Fitting a helical minibinder to a hydrophobic patch and an acidic helix

A site that places exposed hydrophobic groups beside carboxylates poses a double problem: a binder must cover the first without stripping the second of water and leaving them unpaired. One such site lay on a carrier domain-containing protein from Leptolyngbyaceae, the target of a 67-residue minibinder. All structures and effects on binding described here were computed, not measured.

Target sequence: MWRELNNVVLNVRTYADLSPDLSVRRRIHQDWRLRPARNSEDWYRSFWQPLAISQDLSAFIYQQMESYSGLPFAKVTPRDRLTEDLQLPLVCWFDWECNLCDDFRDRFGIEISDRLDVGMLHTVRDLVIFLNQQLLSVNC

Starting binder sequence: SEEEKERMKELVQEGFEIHRELHRALKEIFRIAVESGNEEIAAKAFQMLVELYGVRKGLQEIAKLLR

A model of the two together, with the target as the first chain:
Amino acid sequence: MWRELNNVVLNVRTYADLSPDLSVRRRIHQDWRLRPARNSEDWYRSFWQPLAISQDLSAFIYQQMESYSGLPFAKVTPRDRLTEDLQLPLVCWFDWECNLCDDFRDRFGIEISDRLDVGMLHTVRDLVIFLNQQLLSVNC
Amino acid sequence: SEEEKERMKELVQEGFEIHRELHRALKEIFRIAVESGNEEIAAKAFQMLVELYGVRKGLQEIAKLLR
């Protein structure tokens, strides 16, 4: 039924290449079945409160990254690698970084599109620290 | 000049704001078209999202050159 949509991206990259890989999402859910799960408050208290990172930022990342990736962020830890463990290029839409910048702007009032390069970030911890630095640079 | 650089930085930020609004509108059009089975609209909206992503990468490159 989606023949026209598939044809749109055949010349450079297919629609399948640009959209979330649902079998990869399912495989990660299965691989993580035995991981401990933390709700948003526990995730903050376990991993980010000791680093003086705000609960508001912790909750934002928890919610939004789950939305973009379809992964259970309750089971994600700071050491998880964005590409190798979360497989973000496969499980997210091709433009998910645009969503992150826009949602961050909406929540915190800070434009970061000129500075965000996910390719320079390795782990979940690196992403959290980067975003926290953006908040701190505005608040003298 | 530094004044010209600062003006161009301001224009790049305006460009990101315009991109943000277009990106959101096209995402919503795509979502509605998919949910209602409007294949032709969904395909056109997705094509525009791909084009718009390229524009954003260009804005990011200009921003890097202005640093």
């Amino acid at each position: 039924m989606w023949r026209e949509l598939n044809n749109v991206v055949l010349n450079v990259r297919t629609y399948a290449d640009l959209s979330p890989d649902l079998s990869v999402r399912r495989r990660i859910h299965q691989d993580w079945r035995l991981r401990p799960a933390r709700n948003s408050e526990d995730w903050y208290r376990s991993f980010w409160q000791p680093l003086a990172i705000s609960q508001d930022l912790s909750a934002f990342i928890y919610q939004q990254m789950e939305s973009y990736s379809g992964l259970p962020f309750a089971k994600v830890t700071p050491r998880d690698r964005l590409t190798e463990d979360l497989q973000l290029p496969l499980v997210c839409w091709f433009d998910w970084e645009c969503n992150l910048c826009d949602d961050f702007r909406d929540r915190f009032g800070i434009e970061i599109s000129d500075r965000l390069d996910v390719g320079m970030l390795h782990t979940v911890r690196d992403l959290v620290i980067f975003l926290n630095q953006q908040l701190l640079s505005v608040n003298c | 000049s530094e004044e010209e650089k600062e003006r161009m930085k301001e224009l790049v930020q305006e460009g990101f704001e315009i991109h943000r609004e277009l990106h959101r509108a096209l995402k919503e059009i795509f979502r509605i078209a998919v949910e209602s089975g409007n294949e032709e609209i969904a395909a056109k909206a997705f094509q525009m999202l791909v084009e718009l992503y390229g524009v954003r990468k260009g804005l990011q490159e200009i921003a890097k050159l202005l640093r």

In the starting model, binder helix 1 ran along a largely acidic stretch that included target D95, D102, D106 and D114. Helix 2 lay alongside it and covered the hydrophobic patch of target Y15, L18, W93 and F94. Each mutant was made from, and compared with, the best design so far, called the template.

For binding to the target, E17K+Q47K was predicted to be harmful. Binder E17, in helix 1, had formed a salt bridge with target R105, which a positively charged lysine could not replace. Position 47, in helix 2, gave up only a glancing contact with target V8, so the lost ion pair was the likelier cause.

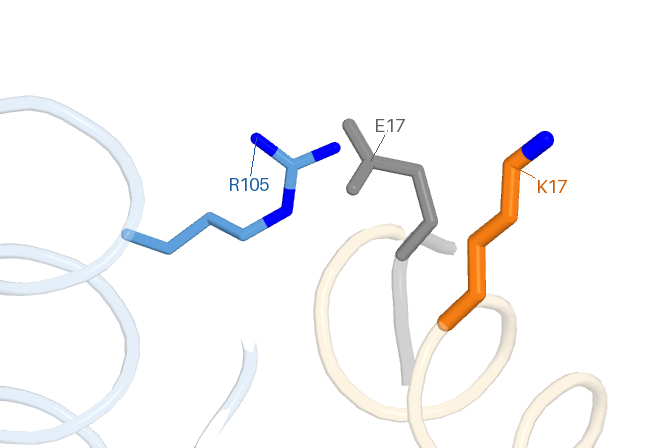
E17K is shown beside target R105, with the old side chain in gray, the new one in orange and the target residue in blue. The close-ups each come from a single predicted structure, whose polar contacts are dashed; the text follows the consensus of the predictions, so the two can differ.

The E17T+G37V mutant compromised predicted affinity. Threonine also lost the bridge to target R105, and the loop change at position 37 removed a marginal contact with target W2. Both replacements of binder E17 relieved its closeness to the negative target E111, yet both mutants fell behind, suggesting that the attraction had outweighed the repulsion.

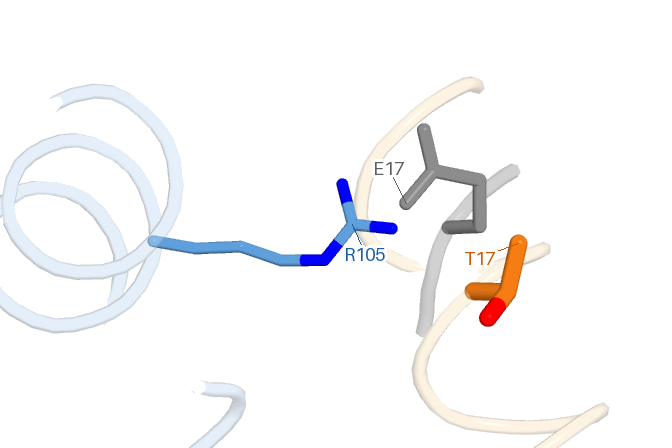
E17T is shown beside target R105.

Against the template, Y53L+R56L was expected to lose heavily on binding. In helix 2, Y53 had rested against target F94, D95 and C98, while R56 had contacted target C98 and hydrogen-bonded to target S113. The leucines held firmly only to target F94, probably because they were too short to span this surface.

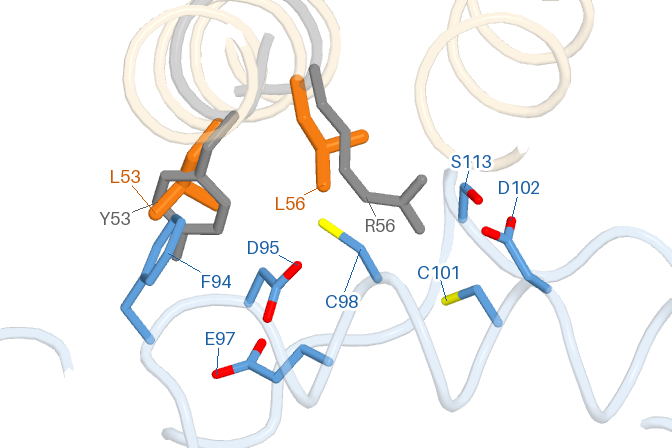
Y53L+R56L is shown with target F94, D95, C98, S113 and their neighbors.

What Y53K+R56F did to modelled binding was strengthen it. Binder K53 stayed against target F94 and hydrogen-bonded to its backbone, while F56 spread over target C98, C101 and S113. The binder shifted, adding hydrogen bonds from its Q13 to target D114 and from its Q60 to the backbone of target L116. A broad ring plausibly suited position 56, although neither change was tested alone. This mutant became the template.

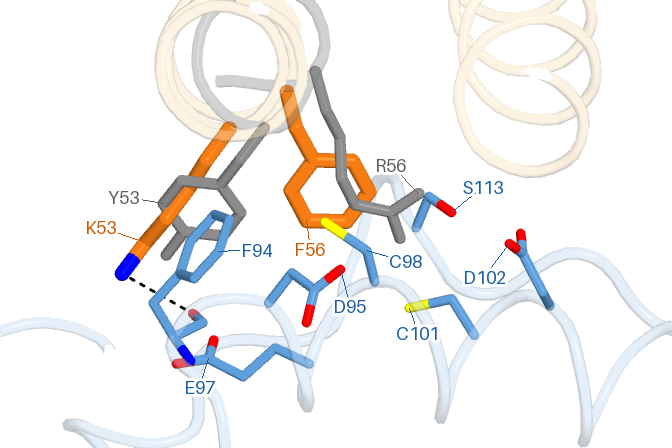
Y53K+R56F is shown with target F94, C98, C101, S113 and their neighbors.

For predicted binding, Q13E+R67M was detrimental. Both Q13 in helix 1 and R67 at the binder's tail had hydrogen-bonded to target D114, the latter through the target backbone. Methionine found no lasting partner, and glutamate replaced a hydrogen bond with a probable repulsion between carboxylates.

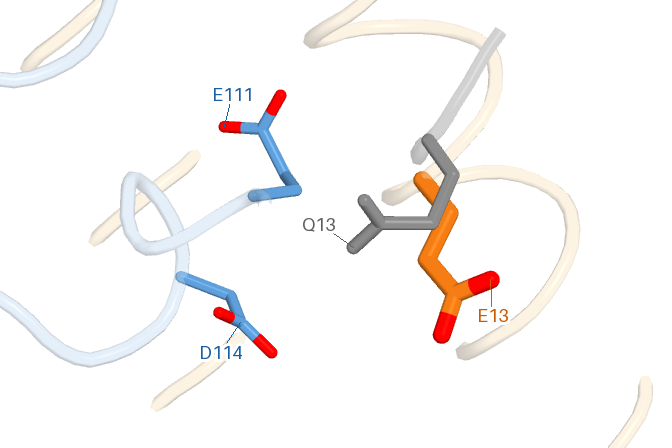
Q13E is shown with target E111 and D114.

The A63L+R67Y mutant severely compromised computed affinity. Leucine, late in helix 2, lay against target D114 as alanine had, but tyrosine lost the arginine's bond to that residue's backbone. Extra hydrocarbon beside a carboxylate may have added a penalty, though the contacts did not explain so large a loss.

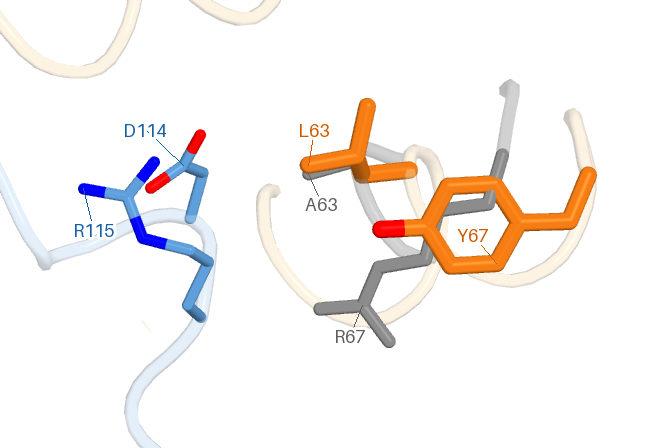
A63L+R67Y is shown with target D114 and R115.

Against the template, I29L+K53Y was predicted to win on binding. The restored tyrosine gave up the lysine's backbone bond but covered target F94, D95 and C98 and, as the binder shifted again, hydrogen-bonded to target E97. Position 29 in helix 1 had no persistent target contact either way, so the tyrosine was the likelier contributor. Both changes joined F56 in the new template.

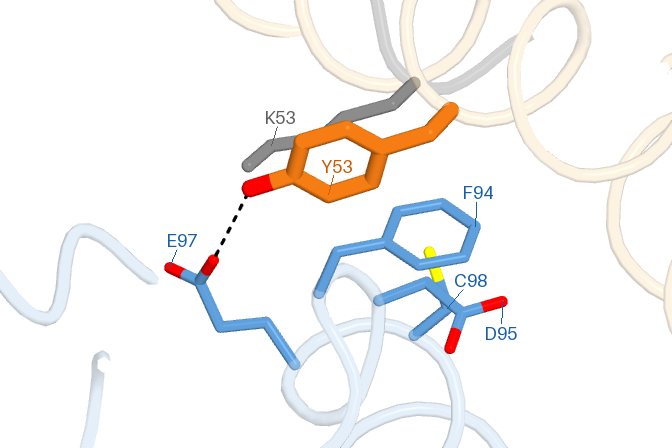
K53Y is shown with target F94, D95, E97 and C98.

The effect of H23V+A42Y on modelled binding was to weaken it greatly. H23, in helix 1, had hydrogen-bonded to target D95 and leaned on target C98, and the short, nonpolar valine did neither. Binder Y42 lost the alanine's contact with target W2, perhaps because the ring did not fit. The whole binder also moved, making the two effects hard to separate.

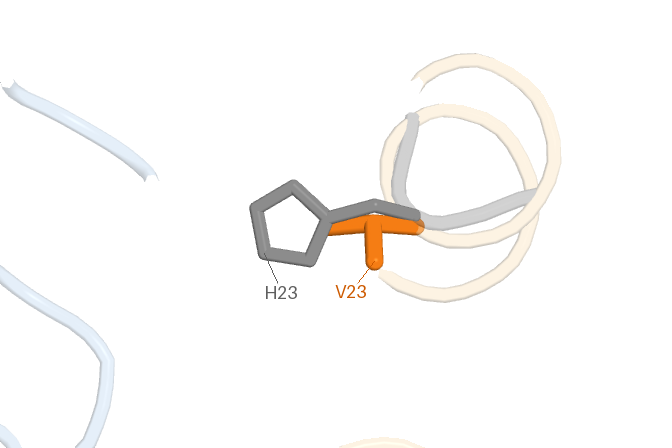
H23V is shown with the old binder laid onto the new pose and no target residue near enough to draw.

For binding to the target, R24T+F56M was computed to be harmful. Threonine removed the salt bridges from R24, in helix 1, to target D102 and D106. Methionine kept the ring's partners and added target C101, but the neighboring binder Y53 lost its hold on target E97 and C98. Either the missing charge or the disturbed tyrosine could have been responsible.

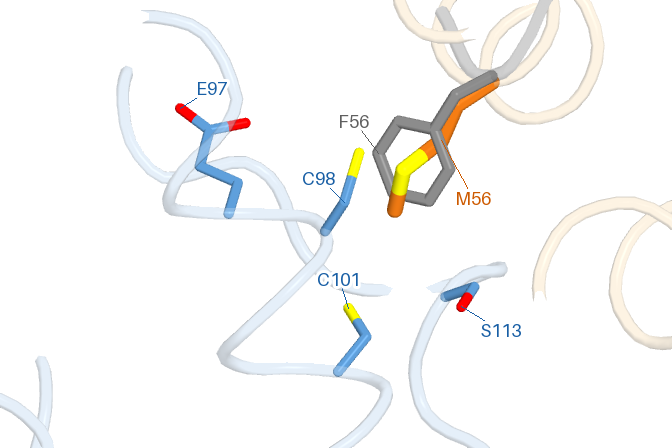
F56M is shown with target E97, C98, C101 and S113.

The L49Y+Y53H mutant lowered predicted affinity. In helix 2, Y49 settled against target F94 and D95, which leucine had only grazed, and hydrogen-bonded to the aspartate. The smaller ring of binder H53, however, no longer reached target C98 or E97. The new contacts apparently failed to repay the losses there and elsewhere.

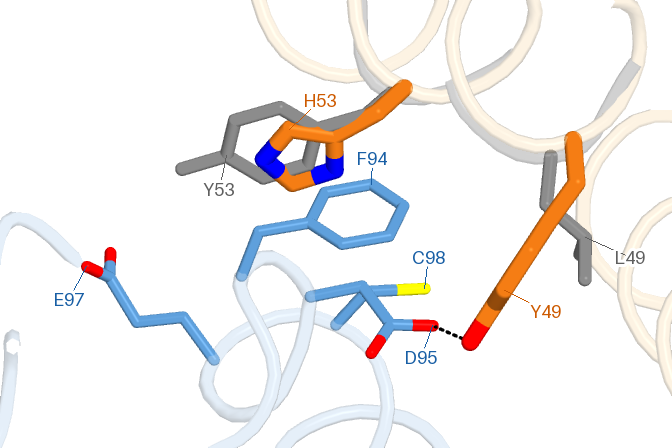
L49Y+Y53H is shown with target F94, D95, E97 and C98.

Against the template, E39D+Q60L lost by a wide margin in predicted binding. Shortening E39, at the start of helix 2, ended its contact with target W2. Farther along, Q60 had hydrogen-bonded to the backbone of target S113 and L116, whereas leucine merely touched the latter. Covering backbone polar groups without offering them a partner was a plausible cost.

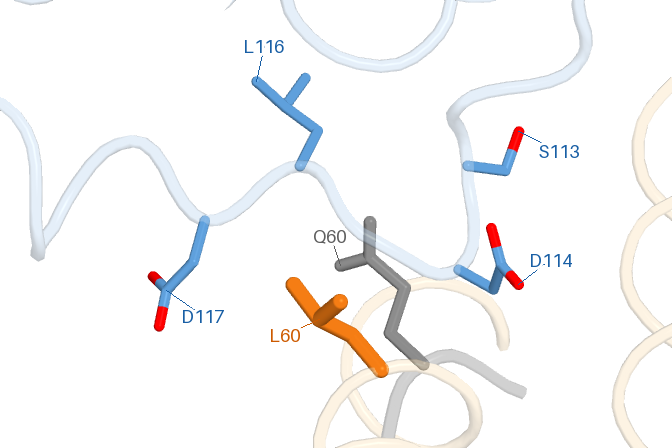
Q60L is shown with target S113, D114, L116 and D117.

What F46M+F56R did to computed binding was weaken it sharply. F46, in helix 2, had nestled among target L5, V8, Y15, L18, W93 and F94, and methionine retained only target Y15, L18 and W93. Binder R56 touched target C98 but lost target S113. Both changes traded a rigid ring for a flexible chain, which probably covered these surfaces less well.

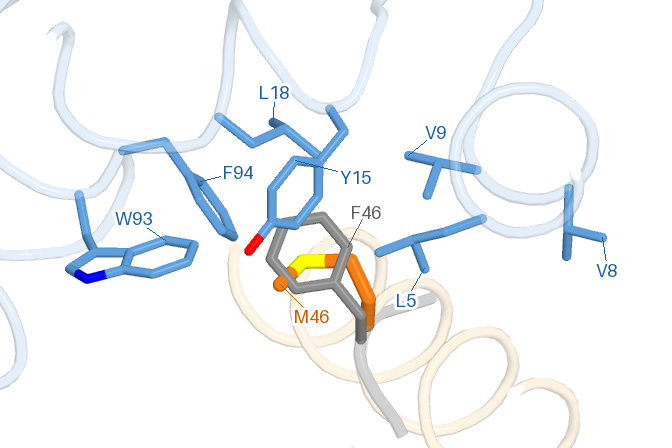
F46M is shown with target L5, V8, V9, Y15, L18, W93 and F94.

For predicted binding, Y53F+F56W was inconsequential. Binder F53 preserved the tyrosine's packing but lacked the hydroxyl that had bonded to target E97. Binder W56 kept the phenylalanine's partners, extended to target E97 and C101, and hydrogen-bonded to target S113. Gain and loss may have cancelled, or both may have been small. The template stayed as it was.

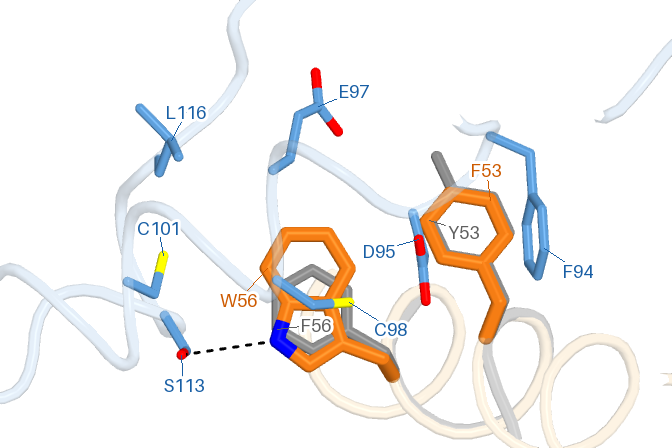
Y53F+F56W is shown with target F94, E97, C98, C101, S113 and their neighbors.

The R20A+F46A mutant compromised modelled affinity. R20, in helix 1, had formed salt bridges with target D102 and E111, and alanine made neither. Binder A46 all but vacated the hydrophobic patch, just brushing target L18. Both losses plausibly mattered, although the contacts did not explain why the penalty was milder than for F46M+F56R.

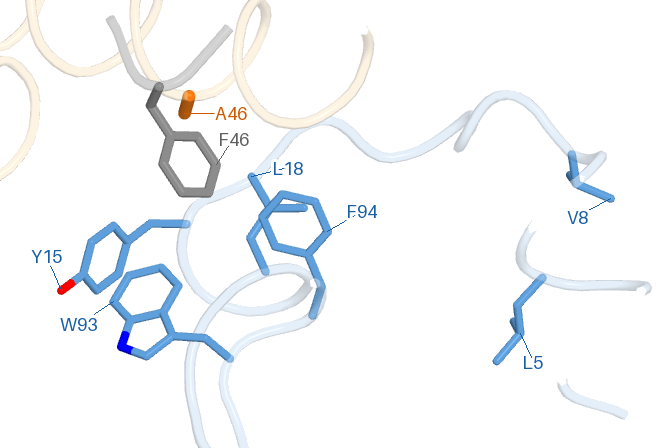
F46A is shown with target L5, V8, Y15, L18, W93 and F94.

Against the template, H23R+L65A was expected to win on binding. Arginine kept the histidine's contact with target C98 and, in place of its hydrogen bond to target D95, formed salt bridges with target D95 and D102 and a hydrogen bond to target N99. A long cation seemed well suited to the space between these carboxylates. Position 65 in helix 2 stayed off the interface, though an indirect effect remained possible. Both changes entered the template.

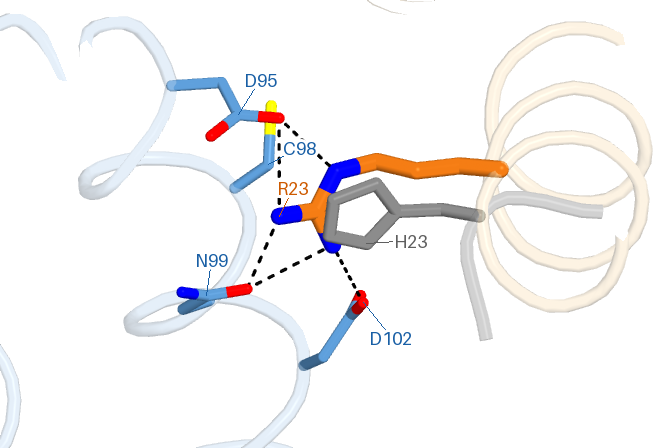
H23R is shown with target D95, C98, N99 and D102.

The effect of R23F+F30T on predicted binding was to weaken it markedly. Binder F23 lay against target C98 and N99 but supplied none of the arginine's salt bridges or hydrogen bonding. Position 30, also in helix 1, had no stable target contact before or after. As with valine, a nonpolar group at position 23 appeared to serve this acidic surface poorly.

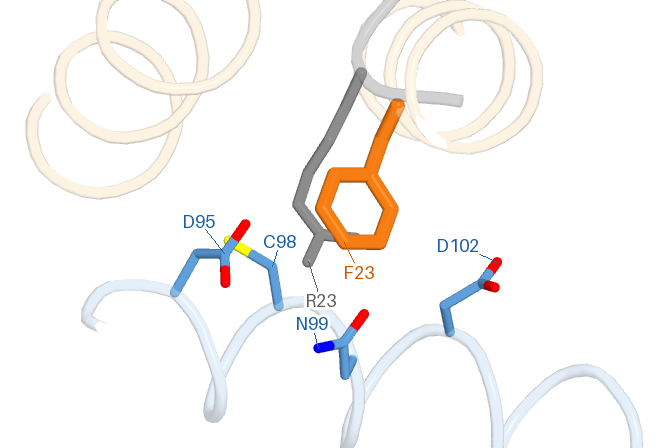
R23F is shown with target D95, C98, N99 and D102.

For binding to the target, R20N+Y53H was predicted to be very harmful. The short, neutral asparagine lost the bridges to target D102 and E111, and histidine again fell short of target C98 and E97. Each helix thus gave up an attachment, which probably explained the decline.

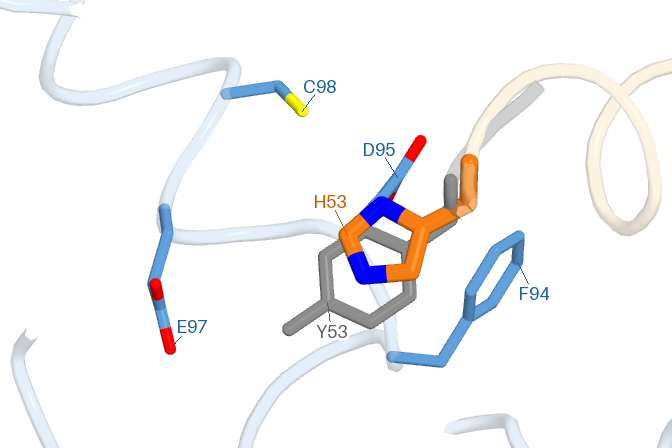
Y53H is shown with target F94, D95, E97 and C98.

The best design overall carried H23R+I29L+R56F+L65A, with position 53 returned to its original tyrosine. It was predicted to bind far better than the starting design, and its interface was modelled with confidence.

Final binder sequence: SEEEKERMKELVQEGFEIHRELRRALKELFRIAVESGNEEIAAKAFQMLVELYGVFKGLQEIAKALR

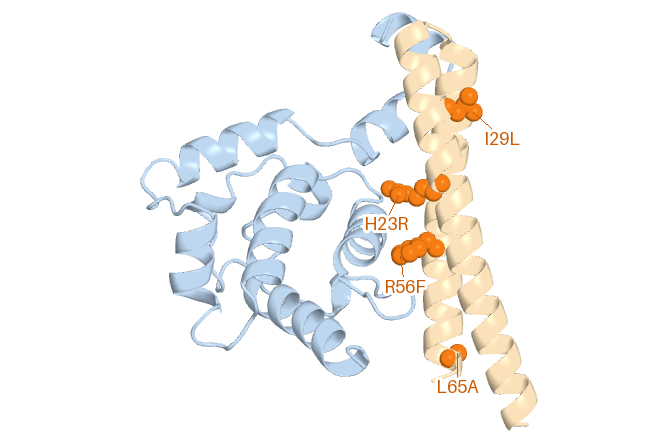
The final complex is shown with the target in pale blue, the binder in pale orange and the side chains that differ from the start as orange spheres.

On helix 1, the predictions favored long side chains matched to the local charge: arginines at positions 20 and 23 for target D95, D102 and E111, and glutamate at 17 for target R105. They also favored keeping binder R24, although its bridges were absent from the final model. Around target S113, D114 and L116, they preferred hydrogen-bond donors, namely binder Q13, Q60 and R67.

On helix 2, the predictions favored aromatic rings: phenylalanine at 46 for the hydrophobic patch, and tyrosine at 53 with phenylalanine at 56 around target C98, where a phenylalanine and tryptophan pair did about as well. Because changes came in pairs, these preferences remained inferences. The models argued against shrinking those rings, shortening the arginines, placing a carboxylate beside target D114, and putting hydrocarbon where the target offered a charge or a backbone hydrogen bond.